# Side-chain changes in a minibinder for a DUF1795 protein

The target is a DUF1795 domain-containing protein from Pseudomonadota.

Target sequence: MQYHIQEATFDLPEGSFIDRSVNVLVFGDPALPFSVVITRDYFDEGGSVEQLLREQVKALSTSGKQFKELEFGTTHLPLNAPAGAPSSGGAHNAAGAYVTYTKQGHPIHQKVVLAEMPGRRALVVTGTYAGLWKEEHVAHWASILHSLRLRA

Starting binder sequence: SKEAAKRFLAAADGDIKRKEKAAGNLFKPQIKELKSLRRRFEKAADDGDEKKAAKLAEKVNDYGLRIMGLIIVFSVAVPN

The predicted pose of the binder on its target:
Amino acid sequence: MQYHIQEATFDLPEGSFIDRSVNVLVFGDPALPFSVVITRDYFDEGGSVEQLLREQVKALSTSGKQFKELEFGTTHLPLNAPAGAPSSGGAHNAAGAYVTYTKQGHPIHQKVVLAEMPGRRALVVTGTYAGLWKEEHVAHWASILHSLRLRA
Amino acid sequence: SKEAAKRFLAAADGDIKRKEKAAGNLFKPQIKELKSLRRRFEKAADDGDEKKAAKLAEKVNDYGLRIMGLIIVFSVAVPN
């Protein structure tokens, strides 16, 4: 089957594999960047975007000092997916959270959006900055989420 | 199947070791759960319960993916 990366495509042998791809985008000053990380996750049978994001937030809380959950809720990403984009429980196809914690003396502000994908998969998009997000960070984040589209 | 299980366990143990190195003291409860899933896979495979072993192998892979995502997300917050 054909596998796609940003620069190229190639054929994989038939059979199952685990895709552990991660995308890391770093913006601005390398010493104090705004970072966007895209990771992948999988739903348990019957799992929801809320449940899966709750598990990720809980995991962060075990390692982040002075951890605070400031926002948590469901939302809808446009994705412009064909009919059949999986959604557990209705029109909402994603969950989002806003958390803060301290790392090496810096107040970390993170926003996480976890979107349901075909095949019981989840796409997780995390924005991170060591401080309150500036207007440009909010704009970058909104642009990424609004323009996110499923591939055919 | 016994040989496939041994290869899976070797890969899982290597993955756990790499995650411990990358995480340092972070995500200890999550890494402990991953080790627990790996041990439950080994027991199911040793018992010949292929259905349970297959489900546990899937859980090991899925939970490992989750931990790797957490490590990377946490590591990008401050470069120094």

All structures and outcomes here are computed rather than measured, so read every effect on binding as a prediction.

## The binder's helices and loops

Trial 1. What does D15L do in the binder's first helix?

Prediction: The change is predicted to be harmless, and the starting design remains the incumbent, the best so far. D15 forms a salt bridge with target R20, whereas leucine finds no lasting partner. Binder D62 pairs with R20 instead, which may compensate.

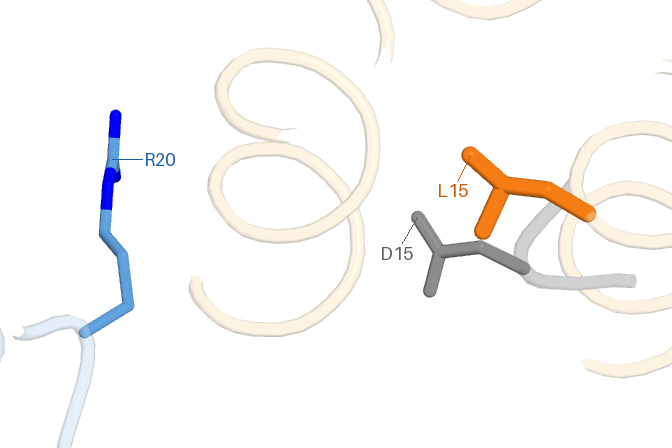
D15L beside target R20, with the old side chain gray, the new one orange and the target's residues blue. In every panel, a dashed line is a polar contact in that particular model; a bond that most other predictions lack is treated as absent in the text.

Trial 2. How does A77W, at the end of the third helix, fare?

Prediction: It is predicted to impair binding. Alanine rests against target I108, and tryptophan also reaches K103 and Q104. Contacts shift as far away as target I18 and R20, suggesting that the bulky ring nudges the whole binder.

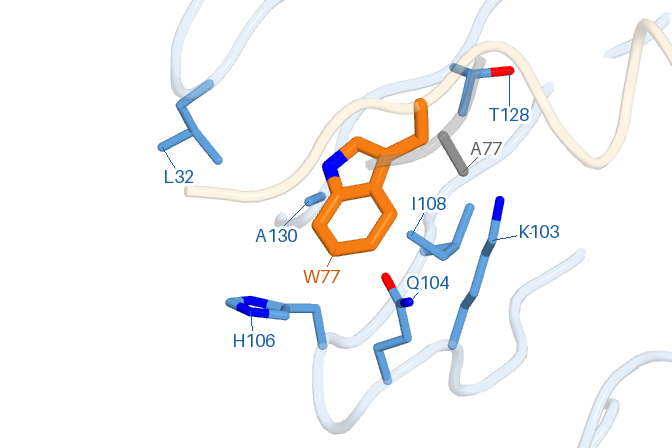
A77W among target residues including K103, Q104 and I108.

Trial 3. What follows from F27T, in the loop before the second helix?

Prediction: The modelled interface deteriorates sharply. F27 lies against A59, L60 and S63 on a target helix, with a backbone hydrogen bond to S63. The threonine variant cannot be placed reliably, perhaps because a small polar side chain covers too little of that surface.

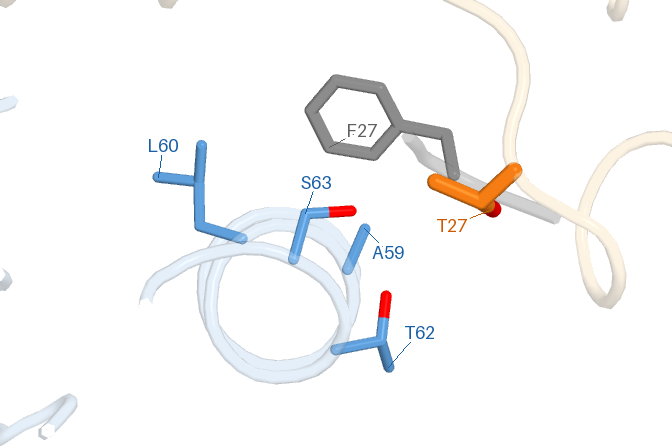
F27T, overlaid on the incumbent's pose, near target A59, L60, T62 and S63.

Trial 4. What about F27I?

Prediction: This is predicted to diminish binding greatly. Isoleucine is hydrophobic, yet no dependable binding arrangement emerges. The target helix may need the reach and flat shape of phenylalanine too.

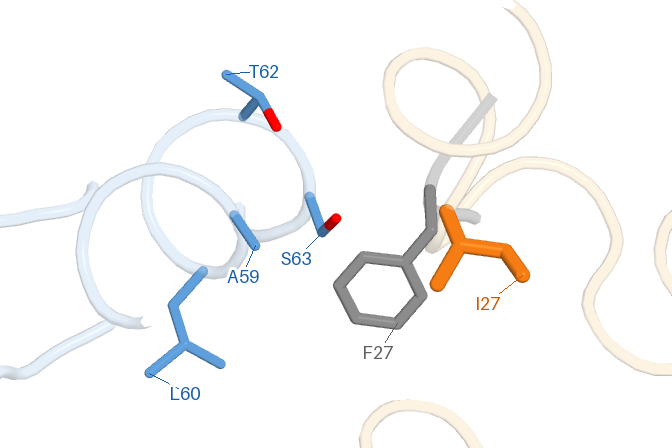
F27I beside target A59, L60, T62 and S63.

Trial 5. How does the third helix respond to R66P?

Prediction: The predicted effect is strongly negative. R66 forms salt bridges with target D41 and E55, and with proline the binder's placement becomes uncertain. Proline both removes the charge and tends to disrupt helices, so either could be responsible.

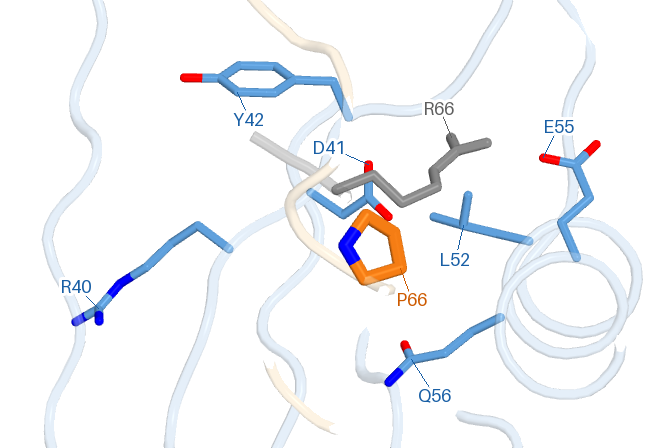
R66P, overlaid on the incumbent's pose, near target residues including D41 and E55.

Trial 6. Does I72V, further along that helix, matter?

Prediction: The modelled interface holds steady. Valine is one carbon smaller but touches target V22 as isoleucine does, apparently preserving enough hydrophobic contact.

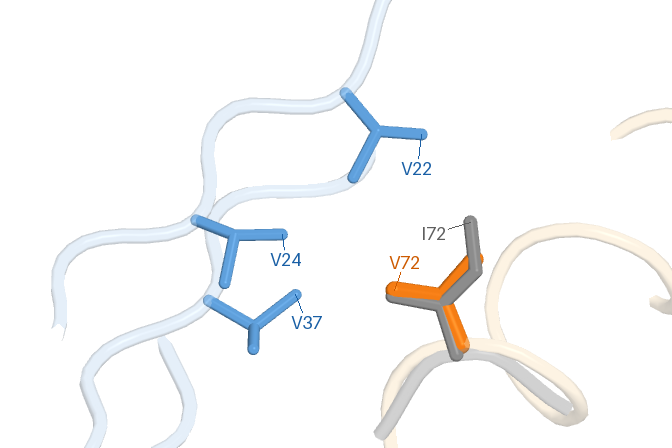
I72V with target V22, V24 and V37.

Trial 7. What does P79M do in the binder's tail?

Prediction: The predicted effect is neutral. Proline meets target A31 and P33, while methionine keeps only P33. This end of the interface seems to tolerate some rearrangement.

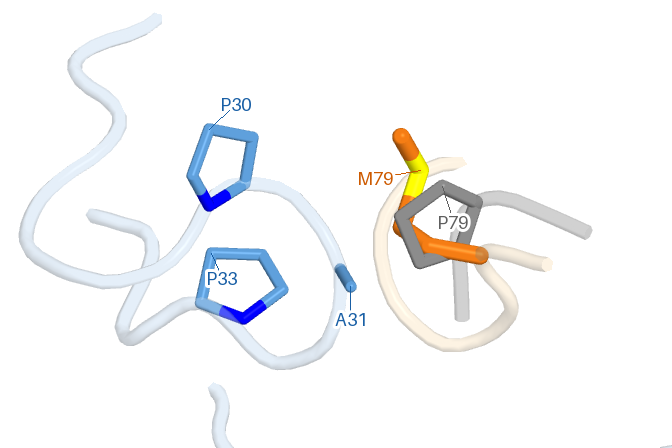
P79M beside target P30, A31 and P33.

Trial 8. Back in the earlier loop, how does F27V fare?

Prediction: It is predicted to be harmful. Valine lacks the ring that covers target A59, L60 and S63, and the variant has no trustworthy bound position. The contacts do not explain why the penalty is milder than with isoleucine or threonine.

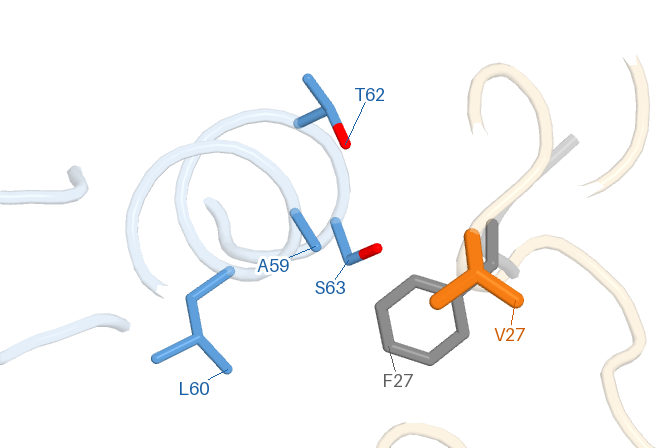
F27V near target A59, L60, T62 and S63.

Trial 9. What comes of N61R in the third helix?

Prediction: Predicted binding is about the same. Arginine leans on target I18 as asparagine does, and its added charge finds no salt bridge.

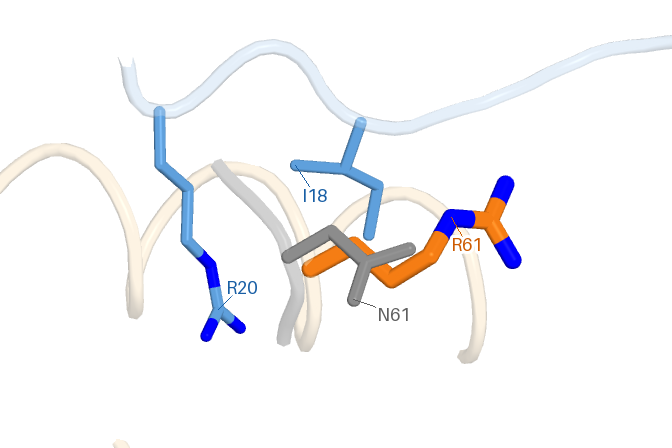
N61R beside target I18 and R20.

## Around target S63

Trial 10. What is the effect of F74H, late in the third helix?

Prediction: The modelled interface deteriorates. F74 nestles among target S63, G64, Y101 and K103. Histidine keeps only the contact with K103, including the backbone hydrogen bond. Its smaller, more polar ring probably suits this pocket less well.

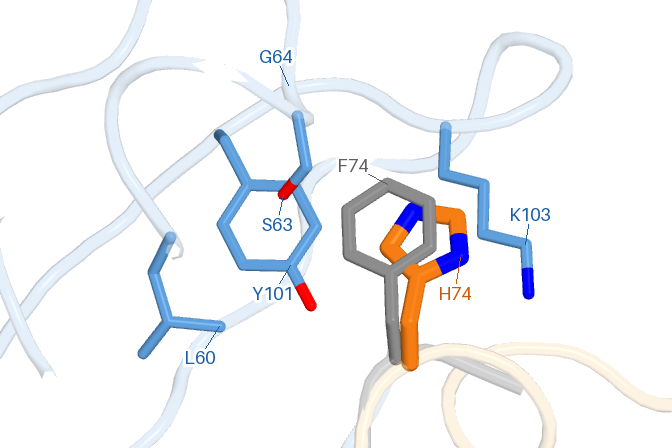
F74H among target L60, S63, G64, Y101 and K103.

Trial 11. How does L26Q, next to binder F27, turn out?

Prediction: It is predicted to be harmless, with no clear gain. Glutamine keeps leucine's contact with target S63 and adds a hydrogen bond to it. Binder F27 and L70 lose touch with target L60, which may cancel any benefit.

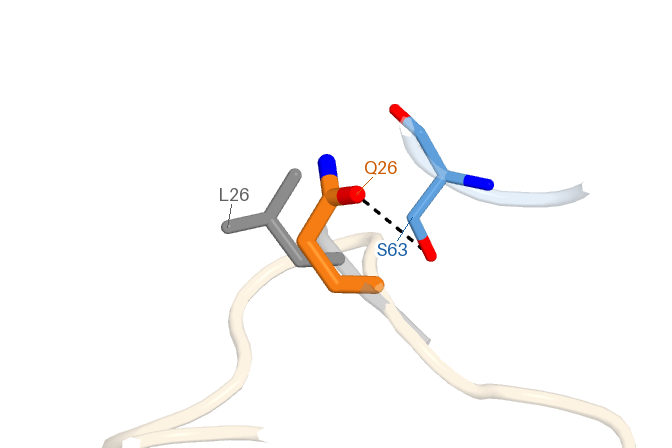
L26Q beside target S63.

Trial 12. What happens with F27S?

Prediction: The change is predicted to impair binding severely. Serine offers little to replace the ring's packing against the target helix, and the variant has no reliable placement. The starting design is still the incumbent.

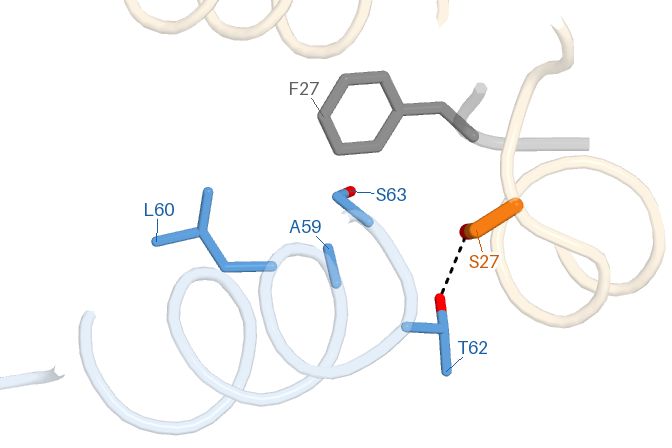
F27S, overlaid on the incumbent's pose, near target A59, L60, T62 and S63.

## The target's R20 loop and S63 helix

Trial 13. What does L65T do in the third helix?

Prediction: It is predicted to boost binding, and this variant becomes the incumbent. Leucine lies against target R40, whereas threonine touches R20 and Y42 and hydrogen-bonds to R20. Binder N61 also gains a backbone hydrogen bond with R20. A small hydroxyl-bearing side chain plausibly suits this charged patch better than a purely hydrophobic one.

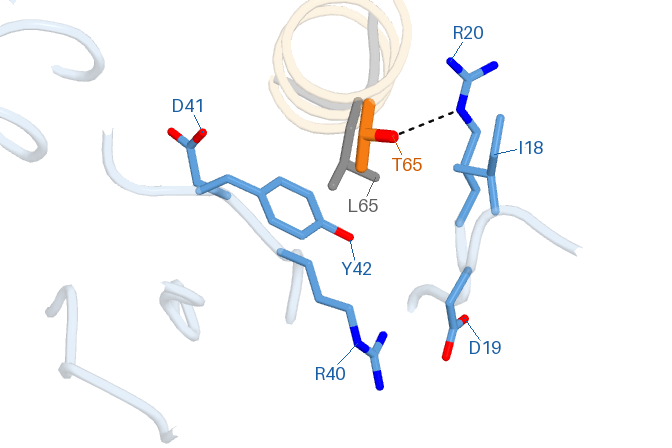
L65T among target residues including R20, R40 and Y42.

Trial 14. With T65 in place, how does F74L fare?

Prediction: The predicted effect is neutral, so the incumbent keeps F74. Leucine gives up target G64, Y101 and K103, retains S63 and picks up L60. Compared with histidine, this suggests that hydrophobic character matters more here than a ring, although the two changes start from different incumbents.

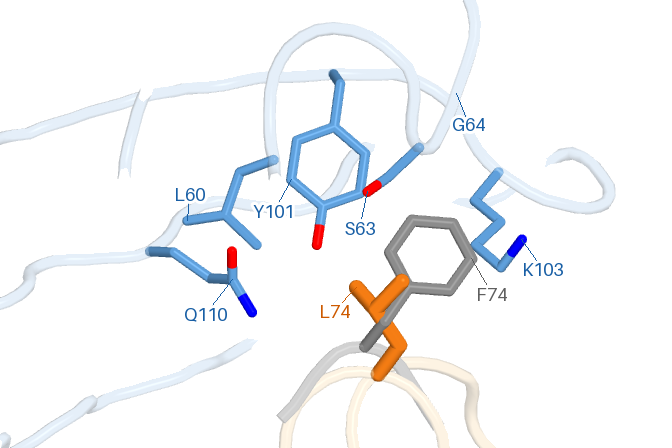
F74L among target residues including L60, S63, Y101 and K103.

Trial 15. What follows from M68H, a helical turn beyond binder T65?

Prediction: The modelled interface improves, and M68H joins L65T in the incumbent. Methionine simply rests against target R20, while histidine also hydrogen-bonds to its backbone, which may help anchor that loop. Elsewhere, binder E58 meets target R120, and binder Q30 forms the hydrogen bond to target T62 also seen in the starting design.

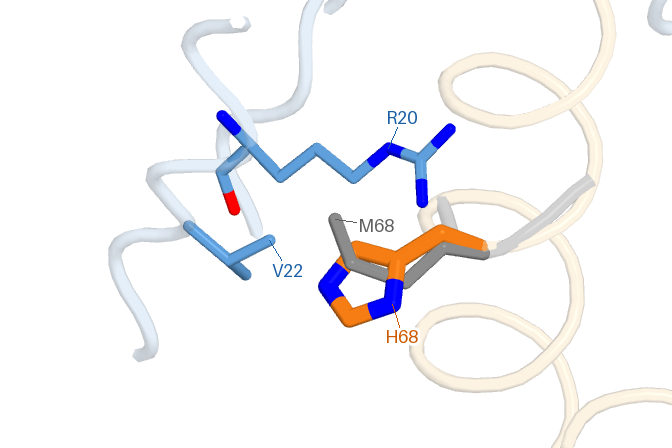
M68H beside target R20 and V22.

Trial 16. What does L26N do in the binder's loop?

Prediction: It is predicted to be helpful and is carried forward. Asparagine touches target S63 just as leucine does, so the contacts do not explain the gain. Asparagine often suits turns and might favor the loop's shape in a way glutamine does not, but that is conjecture.

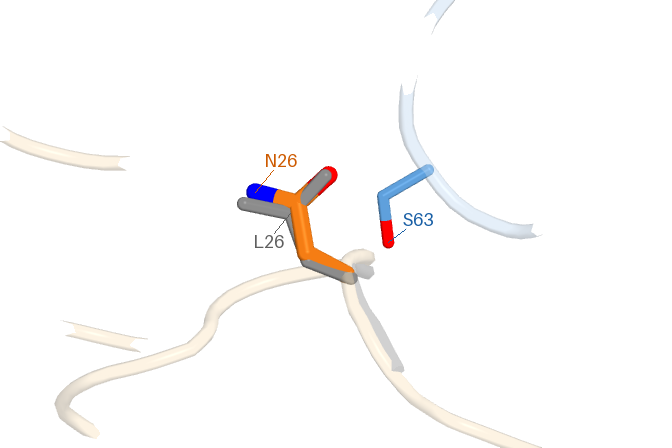
L26N beside target S63.

## The whole interface

The best design overall carries L26N/L65T/M68H. It is predicted to bind far better than the starting design, and its interface is modelled with confidence.

Final binder sequence: SKEAAKRFLAAADGDIKRKEKAAGNNFKPQIKELKSLRRRFEKAADDGDEKKAAKLAEKVNDYGTRIHGLIIVFSVAVPN

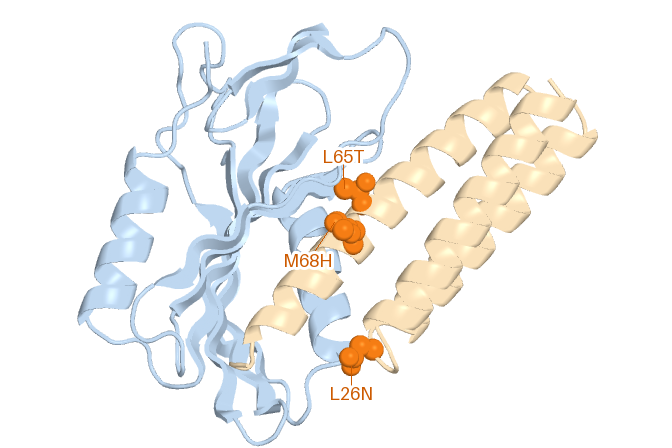
The final complex, with the target pale blue, the binder pale orange and the L26N/L65T/M68H side chains as orange spheres.

## What this target wants from a binder

Against the target helix bearing A59 and S63, the predictions favor phenylalanine at binder position 27, asparagine at 26 and a sizeable hydrophobic residue, phenylalanine or leucine, at 74. Around target R20, they favor side chains that can hydrogen-bond: threonine at binder position 65 and histidine at 68. They also support keeping binder R66 opposite target D41, though proline is the only alternative tried.

Binder positions 15, 61, 72 and 79 each tolerate the one substitution tried, without predicted gain. The predictions argue most strongly against giving up the ring at 27 or placing proline at 66, and they also disfavor histidine at 74 and a bulky tryptophan at 77.